Reshaping a nanobody against a bacterial response regulator

The target was a response regulator from Dyadobacter alkalitolerans, possibly a single domain of the full protein. The site was a patch of helices, strands and loops that mixed charged side chains with hydrophobic ones.

The target sequence: MFIKTLLKMHILIAEDDQDDQEIIKLALDRLDVNISLKMVENGQQALDYLSLLADDQLPCMAILDMNMPVMNGLQTLELMNAQQRCKQIPKVIFSTSDSADYKAKSLDHGAVDYVVKPLSLKEFVVCLDKMIDYCRGK

The starting binder, a 115-residue nanobody: QVQLQESGGGLVQAGGSLRLSCAVSGITFSEAALYWYRQAPGKQRELVAIIDDLGRPNYADSAKGRFTISRDNTKNTVYLQMDNLKPEDTAVYYCNAMINTRDYWGQGTQVTVSS

Predicted complex (target, then binder):
Amino acid sequence: MFIKTLLKMHILIAEDDQDDQEIIKLALDRLDVNISLKMVENGQQALDYLSLLADDQLPCMAILDMNMPVMNGLQTLELMNAQQRCKQIPKVIFSTSDSADYKAKSLDHGAVDYVVKPLSLKEFVVCLDKMIDYCRGK
Amino acid sequence: QVQLQESGGGLVQAGGSLRLSCAVSGITFSEAALYWYRQAPGKQRELVAIIDDLGRPNYADSAKGRFTISRDNTKNTVYLQMDNLKPEDTAVYYCNAMINTRDYWGQGTQVTVSS
């Protein structure tokens, strides 16, 4: 059994707001994807999690909330991209802000996308379905 | 209804040992990845150890060589054996389970290590 020593394909999500965590979980559950989900509450927890994993256990993508305590999404993006083993992981910034400056900075620092958080579960389903294509086709 | 219940915390002298348990119900335990986190007063919650659904463990540097994570799929329980405890290990310890699109937390158990 060559592959049973690996974590399932999974998405790392850094999100400090419990309501947003729950709507994301519900939205992904509706998509009926064979992808597991790891939630952390800030960028430092994301980095700590990644540091414990072997290379073959790394997530297929990361979704980073922009505004988090301790270490925000942009800081987390930059630190992940500074590490060779984490640079290959597609990273999406997920933010309540439609700031052109934050979008430009995120893309310039290697995020594959900057996505504005919608307001409803139905919109979250559509939004996340598009984002997880980075796990499906990459 | 999913429940994660930690137990086994308490007061122990430095150099001593404790075994934490987390009993899990309401999910297919054998398919879950299990985690131990801890949070000391005034500090952020930190990851201590991981055990995947195949029993492969991973440890934070602060835990390596002193702590052992294990699981018993017949009892739906994950354990953290903590040896050679130090005052800096004082924290609330939380178990956490990841399965499919779901992420579940227990309410925590207090560990206090006196000098």
């Amino acid at each position: 059994m060559f592959i049973k020593t690996l974590l399932k394909m999974h998405i790392l999500i850094a999100e400090d707001d419990q309501d947003d965590q729950e709507i994301i979980k519900l939205a992904l559950d509706r998509l009926d994807v064979n992808i597991s989900l790891k939630m952390v509450e800030n960028g430092q927890q994301a980095l700590d999690y990644l540091s414990l994993l072997a290379d073959d256990q790394l997530p297929c993508m990361a979704i980073l909330d922009m505004n988090m305590p301790v270490m925000n999404g942009l800081q987390t993006l930059e630190l992940m991209n500074a590490q060779q083993r984490c640079k290959q992981i597609p990273k999406v910034i997920f933010s309540t802000s439609d700031s052109a400056d934050y979008k430009a900075k995120s893309l310039d620092h290697g995020a594959v996308d900057y996505v504005v958080k919608p307001l409803s579960l139905k919109e979250f389903v559509v939004c996340l379905d598009k984002m997880i294509d980075y796990c499906r086709g990459k | 209804q999913v429940q994660l219940q930690e137990s086994g915390g308490g007061l122990v002298q430095a150099g001593g040992s404790l075994r934490l348990s987390c009993a899990v119900s309401g999910i297919t335990f054998s398919e879950a990845a299990l985690y131990w986190y801890r949070q000391a007063p005034g500090k952020q919650r930190e990851l201590v150890a991981i055990i995947d659904d195949l029993g492969r463990p991973n440890y934070a540097d602060s835990a390596k060589g002193r702590f052992t994570i294990s699981r018993d799929n017949t009892k739906n329980t994950v354990y953290l054996q903590m040896d050679n405890l130090k005052p800096e290990d004082t924290a609330v310890y939380y178990c956490n389970a990841m399965i499919n699109t779901r992420d579940y937390w227990g309410q925590g158990t207090q560990v206090t290590v006196s000098s």

Residues are numbered sequentially along each chain, without an antibody scheme. All structures and outcomes here were computed, with each effect based on how a structure prediction model rated the interface.

At the start, the nanobody's CDR3 loop lay along the target's strand at Ser36, Leu37 and Lys38 and reached the helix carrying Asp29. CDR1, CDR2 and nearby framework residues covered the target's Lys38, Tyr49 and Leu52. Each round mutated the working design, meaning the best one so far.

Round 1 made Asp103Val in CDR3, and the design ranked far lower. The aspartate had only grazed the target's Lys25 and Met39, yet with valine the model could not place the nanobody reliably. Losing a negative charge near a lysine may have mattered, though such faint contacts hardly explain the drop.

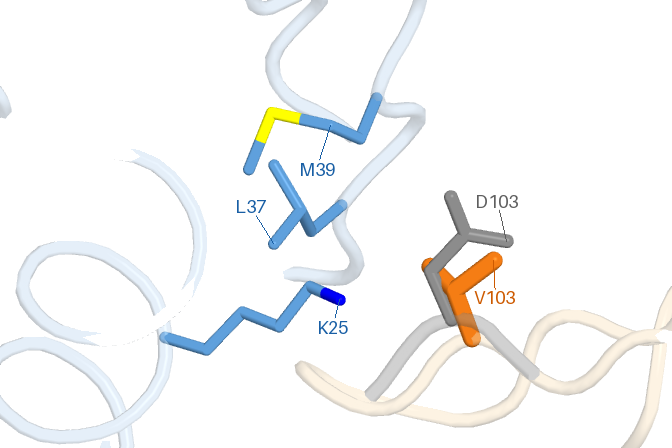
Asp103Val beside target Lys25, Leu37 and Met39, with the old side chain gray, the new one orange and target residues blue. In every panel, a dashed line is a polar contact in that particular model; the discussion ignores those that don't recur across predictions.

Round 2 combined Asp52Ala and Asn58Leu in CDR2 with Asp103Thr. It too ranked far lower, with no dependable binding geometry. The binder's Asp52 had rested against target Leu7, while Asn58 had touched target Leu52 and hydrogen bonded to its backbone. A leucine side chain cannot make that bond, but no single mutation could be blamed.

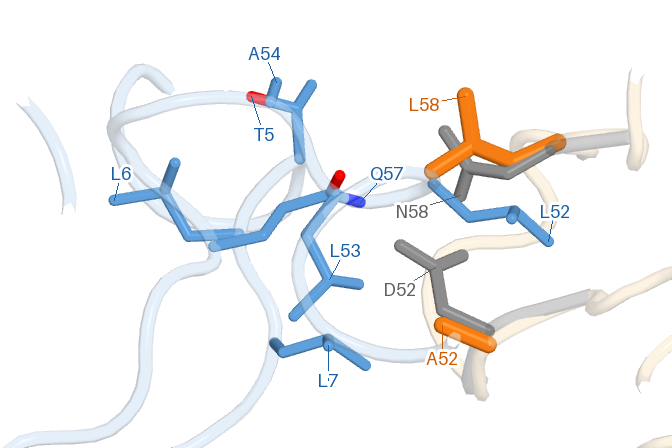
Asn58Leu and Asp52Ala, overlaid on the earlier pose, near target Leu7, Leu52 and Gln57.

In round 3, Tyr35Thr in CDR1 lowered the ranking. The tyrosine had lain against the target's Lys38 and Tyr49, whereas threonine only brushed Lys38. The binder's Ile50 also lost contact with target Leu52, and its Asn96 lost a hydrogen bond to Lys38. The large ring probably filled space that helped seat its neighbors.

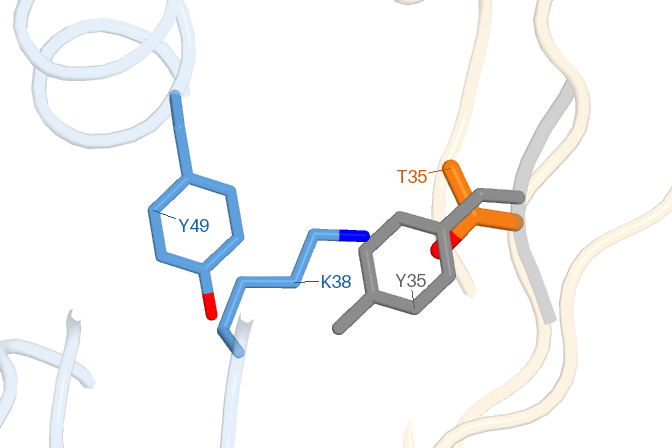
Tyr35Thr with target Lys38 and Tyr49.

Round 4 tried Met98Gln in CDR3, which ranked higher and became the working design. Methionine had leaned on the target's Ser36, Leu37 and Lys38. Glutamine still touched Leu37 and added a hydrogen bond to its backbone. An exposed strand edge offers unpaired backbone groups, so an amide of similar length plausibly suited it better.

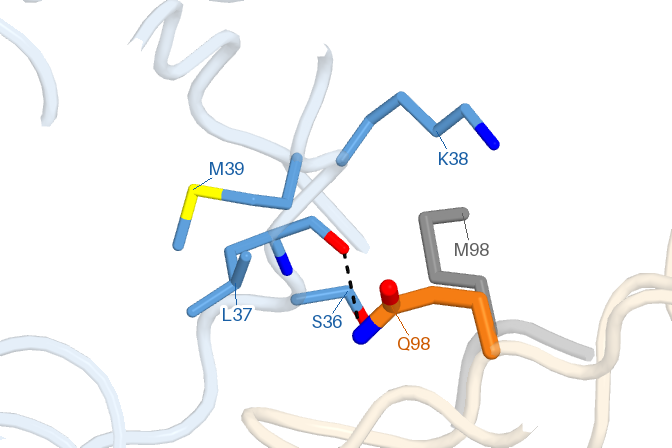
Met98Gln along target Ser36, Leu37, Lys38 and Met39.

Asn100Ala, the CDR3 mutation of round 5, left the ranking about level and was not kept. Both residues made the same backbone-to-backbone hydrogen bond with target Leu37. That bond needs no particular side chain, which likely explains the tolerance.

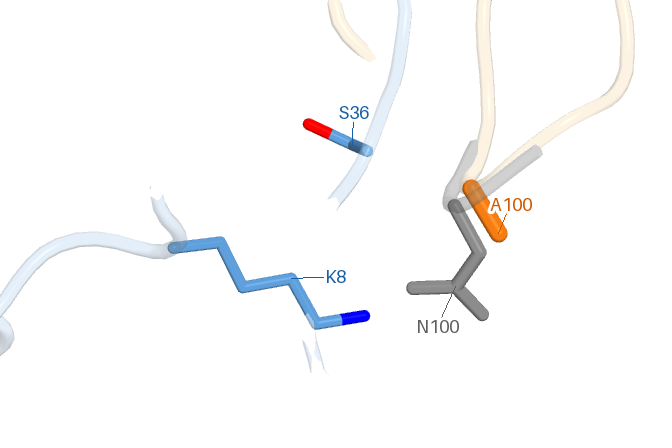
Asn100Ala near target Lys8 and Ser36.

Round 6 brought Arg56Tyr to CDR2, and the result ranked far lower. Arginine had formed a salt bridge with the target's Asp56 and lain against Gln57. Tyrosine kept the Gln57 contact and reached Lys4, while neighboring binder residues picked up target Leu7 and Thr5. These additions apparently could not replace the charge pair.

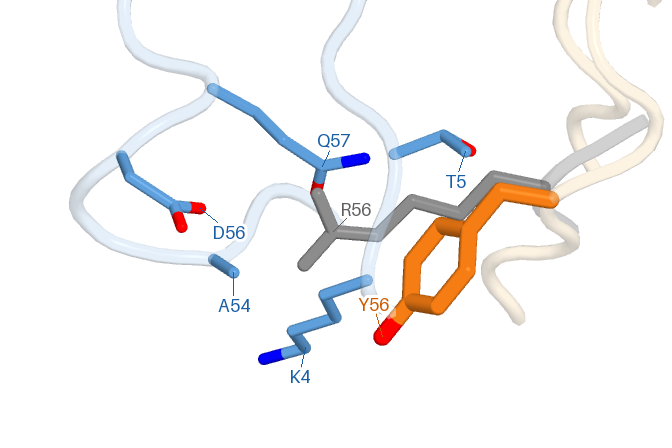
Arg56Tyr among target Lys4, Asp56 and Gln57.

Round 7 made Tyr35His, Asn58Ile and Asp103Trp together. The variant ranked far lower, and its placement was uncertain. In the working design, Tyr35 lay against target Lys38 and Tyr49, Asn58 hydrogen bonded to Gln57 and the Leu52 backbone, and Asp103 now formed a salt bridge with Lys25. Isoleucine and tryptophan could not reproduce those polar links, though each mutation's share remained unknown.

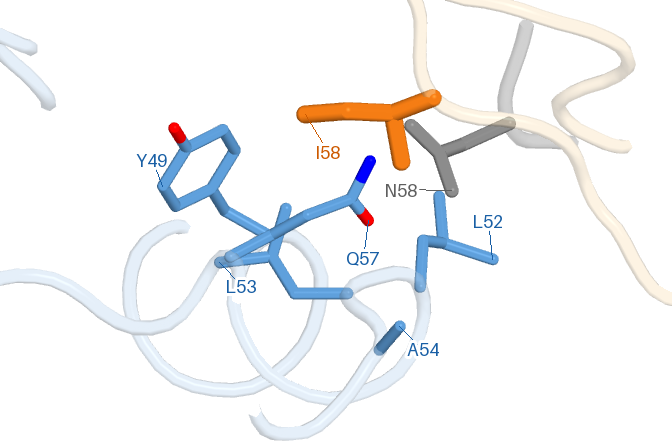
Asn58Ile near target Tyr49, Leu52 and Gln57.

Round 8 changed CDR2 with Ile50Ser, Asp52Leu and Arg56Lys, and ranked far lower, again without a trustworthy pose. The binder's Ile50 had covered target Tyr49 and Leu52, a hydrophobic surface that small, polar serine would be expected to suit poorly. Asp52 had only skimmed target Gln57. Lysine preserved the charge that Arg56 offered target Asp56, but this combination could not show whether it would do alone.

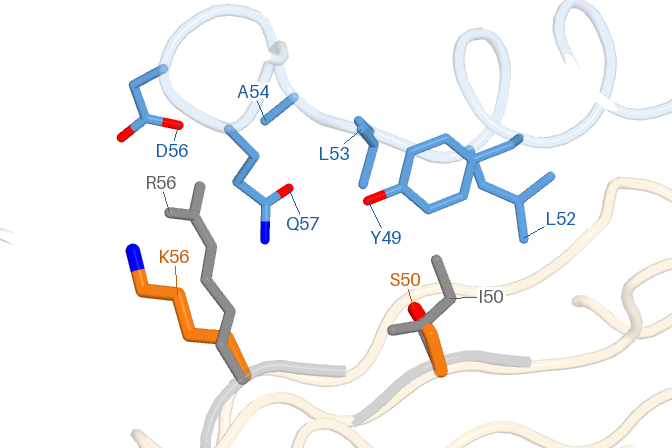
Arg56Lys and Ile50Ser, overlaid on the earlier pose, with target Tyr49, Leu52, Asp56 and Gln57.

Arg56His, by itself in round 9, ranked lower. The salt bridge to target Asp56 and the contact with Gln57 both disappeared, leaving a glancing touch on Lys4. Histidine is shorter than arginine and mostly uncharged, so this result, like the tyrosine one, suggested a need for reach and positive charge.

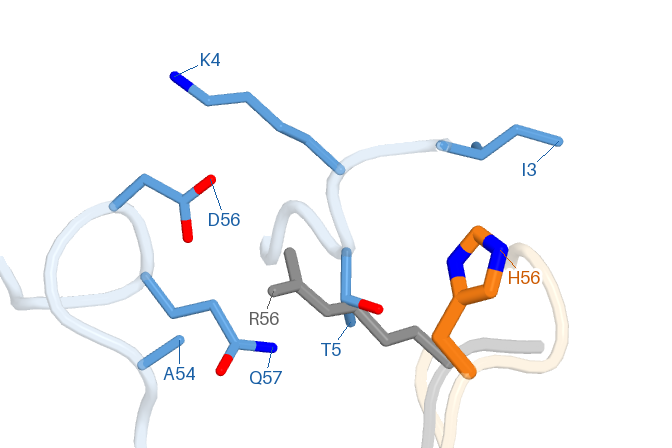
Arg56His with target Lys4, Asp56 and Gln57.

Round 10 put Asp53Tyr into CDR2, and the ranking hardly moved. Neither side chain held a steady contact with the target, so the position seemed peripheral. Farther away, the binder's Thr101 gained a hydrogen bond to target Asp29 and a contact with Ile35, to no clear benefit. The mutation was set aside.

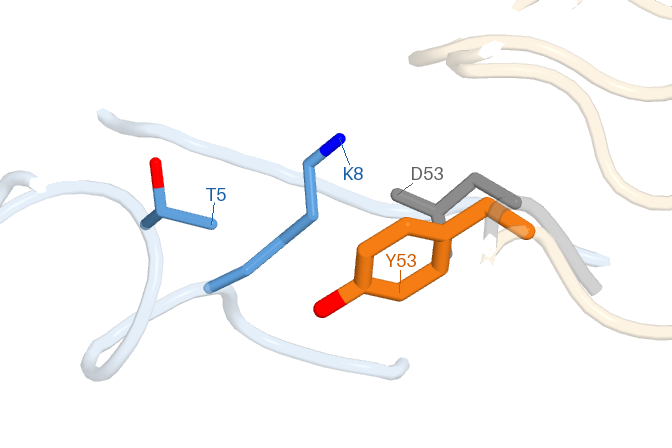
Asp53Tyr near target Thr5 and Lys8.

In round 11, Thr101Tyr in CDR3 ranked lower. Threonine had sat against target Leu28. Tyrosine spread over Leu28, Asp29, Ile35, Ser36 and Leu37, and hydrogen bonded to the backbone of Val33 and Ile35. However, the binder's Gln98 stopped nestling against Leu37, and Asn100 lost its backbone bond to that residue. The bulky ring may have pried the loop off the strand, costing more than it added.

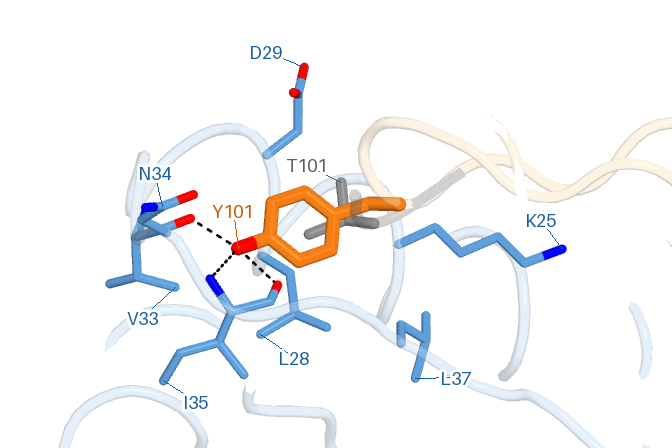
Thr101Tyr among target Leu28, Asp29, Val33, Ile35 and Leu37.

Round 12 introduced Tyr59Leu in CDR2, which ranked higher and was carried forward alongside Met98Gln. Old and new side chains alike made only slight contact with target Leu52, although the binder's Thr101 gained a contact with Ile35. The local contacts did not explain the improvement, which may have been indirect.

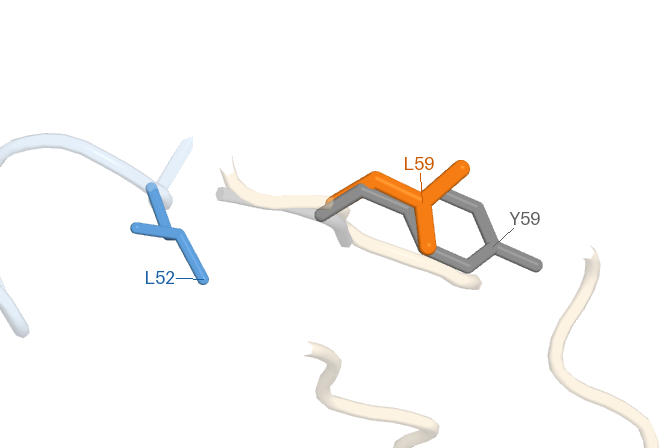
Tyr59Leu beside target Leu52.

Round 13 joined Ala33Thr in CDR1 with Asp53Asn and Asn100Gly. The variant ranked higher, and all three entered the working design. Binder positions 33 and 53 had no lasting target contact before or after. Glycine gave up a hydrogen bond that Asn100 had been making to target Lys8 but kept the backbone bond to Leu37, and Gln98 gained a hydrogen bond to target Ser36. The loop may have settled better along the strand, but the credit belonged to the set.

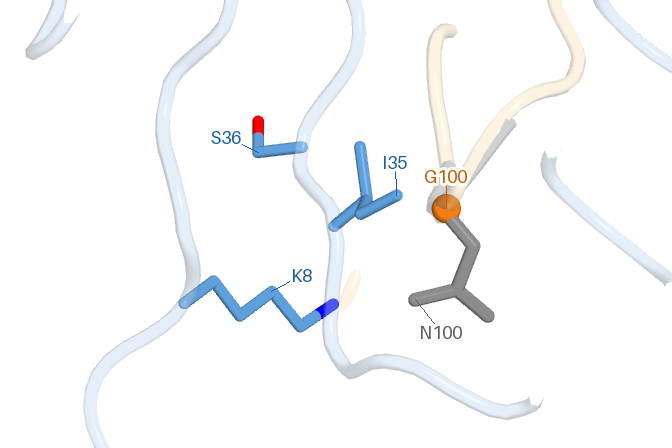
Asn100Gly near target Lys8, Ile35 and Ser36.

Round 14 reversed a CDR3 charge with Arg102Glu. It ranked about the same and was not adopted. Arginine had made salt bridges with the target's Glu22 and Asp29, while glutamate merely grazed Lys25. The contacts alone would have suggested a loss, so perhaps these bridges contributed little, as often happens with charge pairs exposed to water.

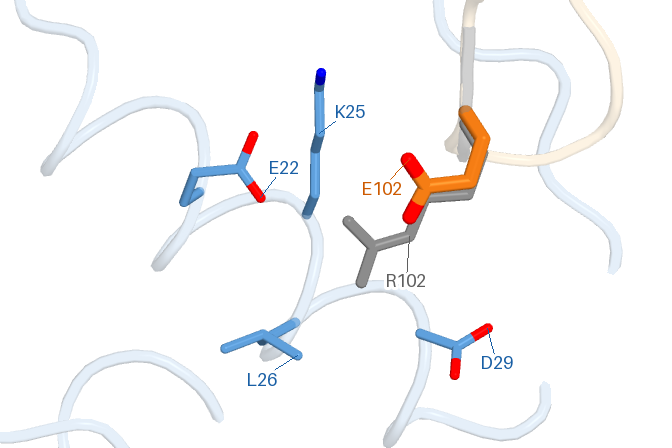
Arg102Glu facing target Glu22, Lys25 and Asp29.

With Tyr35Gly in round 15, the ranking fell far lower. Tyrosine had rested on target Lys38, and glycine made no stable contact. The binder's Ile50 also lost target Tyr49, Ala60 lost Leu52, and Gln98 lost its bond to Ser36. As with threonine, removing the ring seemed to unsettle the surrounding interface.

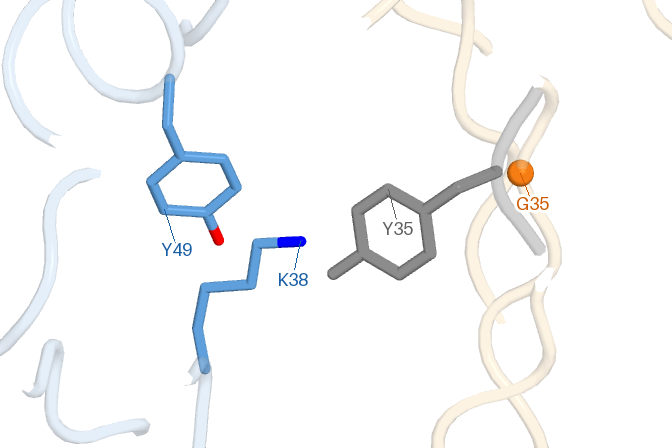
Tyr35Gly with target Lys38 and Tyr49.

The best design was therefore the one from round 13, carrying Ala33Thr, Asp53Asn, Tyr59Leu, Met98Gln and Asn100Gly. It ranked far higher than the start, and its interface was predicted with confidence.

Its sequence: QVQLQESGGGLVQAGGSLRLSCAVSGITFSEATLYWYRQAPGKQRELVAIIDNLGRPNLADSAKGRFTISRDNTKNTVYLQMDNLKPEDTAVYYCNAQIGTRDYWGQGTQVTVSS

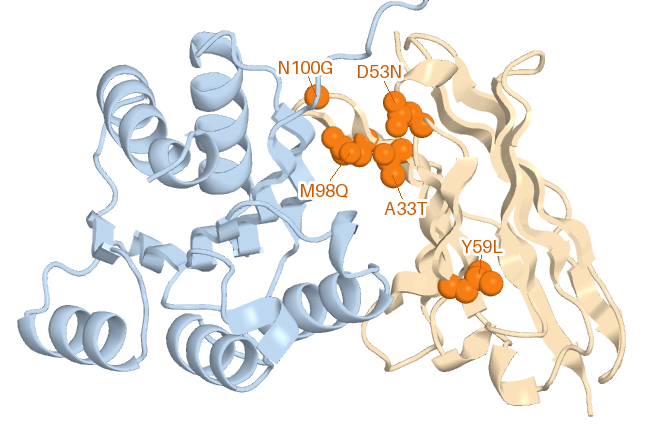
The final complex, with the target pale blue, the binder pale orange and side chains that differ from the start as orange spheres.

For this target, the predictions favor a CDR3 that follows the strand at Ser36 and Leu37. That means a hydrogen-bonding glutamine at binder position 98, a backbone bond from position 100, where small residues were accepted, and a compact threonine at 101 against target Leu28 and Ile35. They also favor a large ring, Tyr35, over target Lys38, and the long, positive Arg56 opposite target Asp56. Leucine was preferred to tyrosine at binder position 59, for unclear reasons.

Other features persisted but were less directly tested. The binder's Tyr37 hydrogen bonded to target Lys38, its hydrophobic Leu47 and Ile50 covered Tyr49 and Leu52, and its polar Asn58 bonded to Gln57 and the Leu52 backbone. Asp103, opposite target Lys25, looks worth keeping, since every variant without it ranked far lower. Positions 53 and 102 were more forgiving. The predictions argue against shrinking position 35, trading Arg56 for a ring, removing the acid at 103, or adding bulk at 101 that costs the loop its hold on the strand.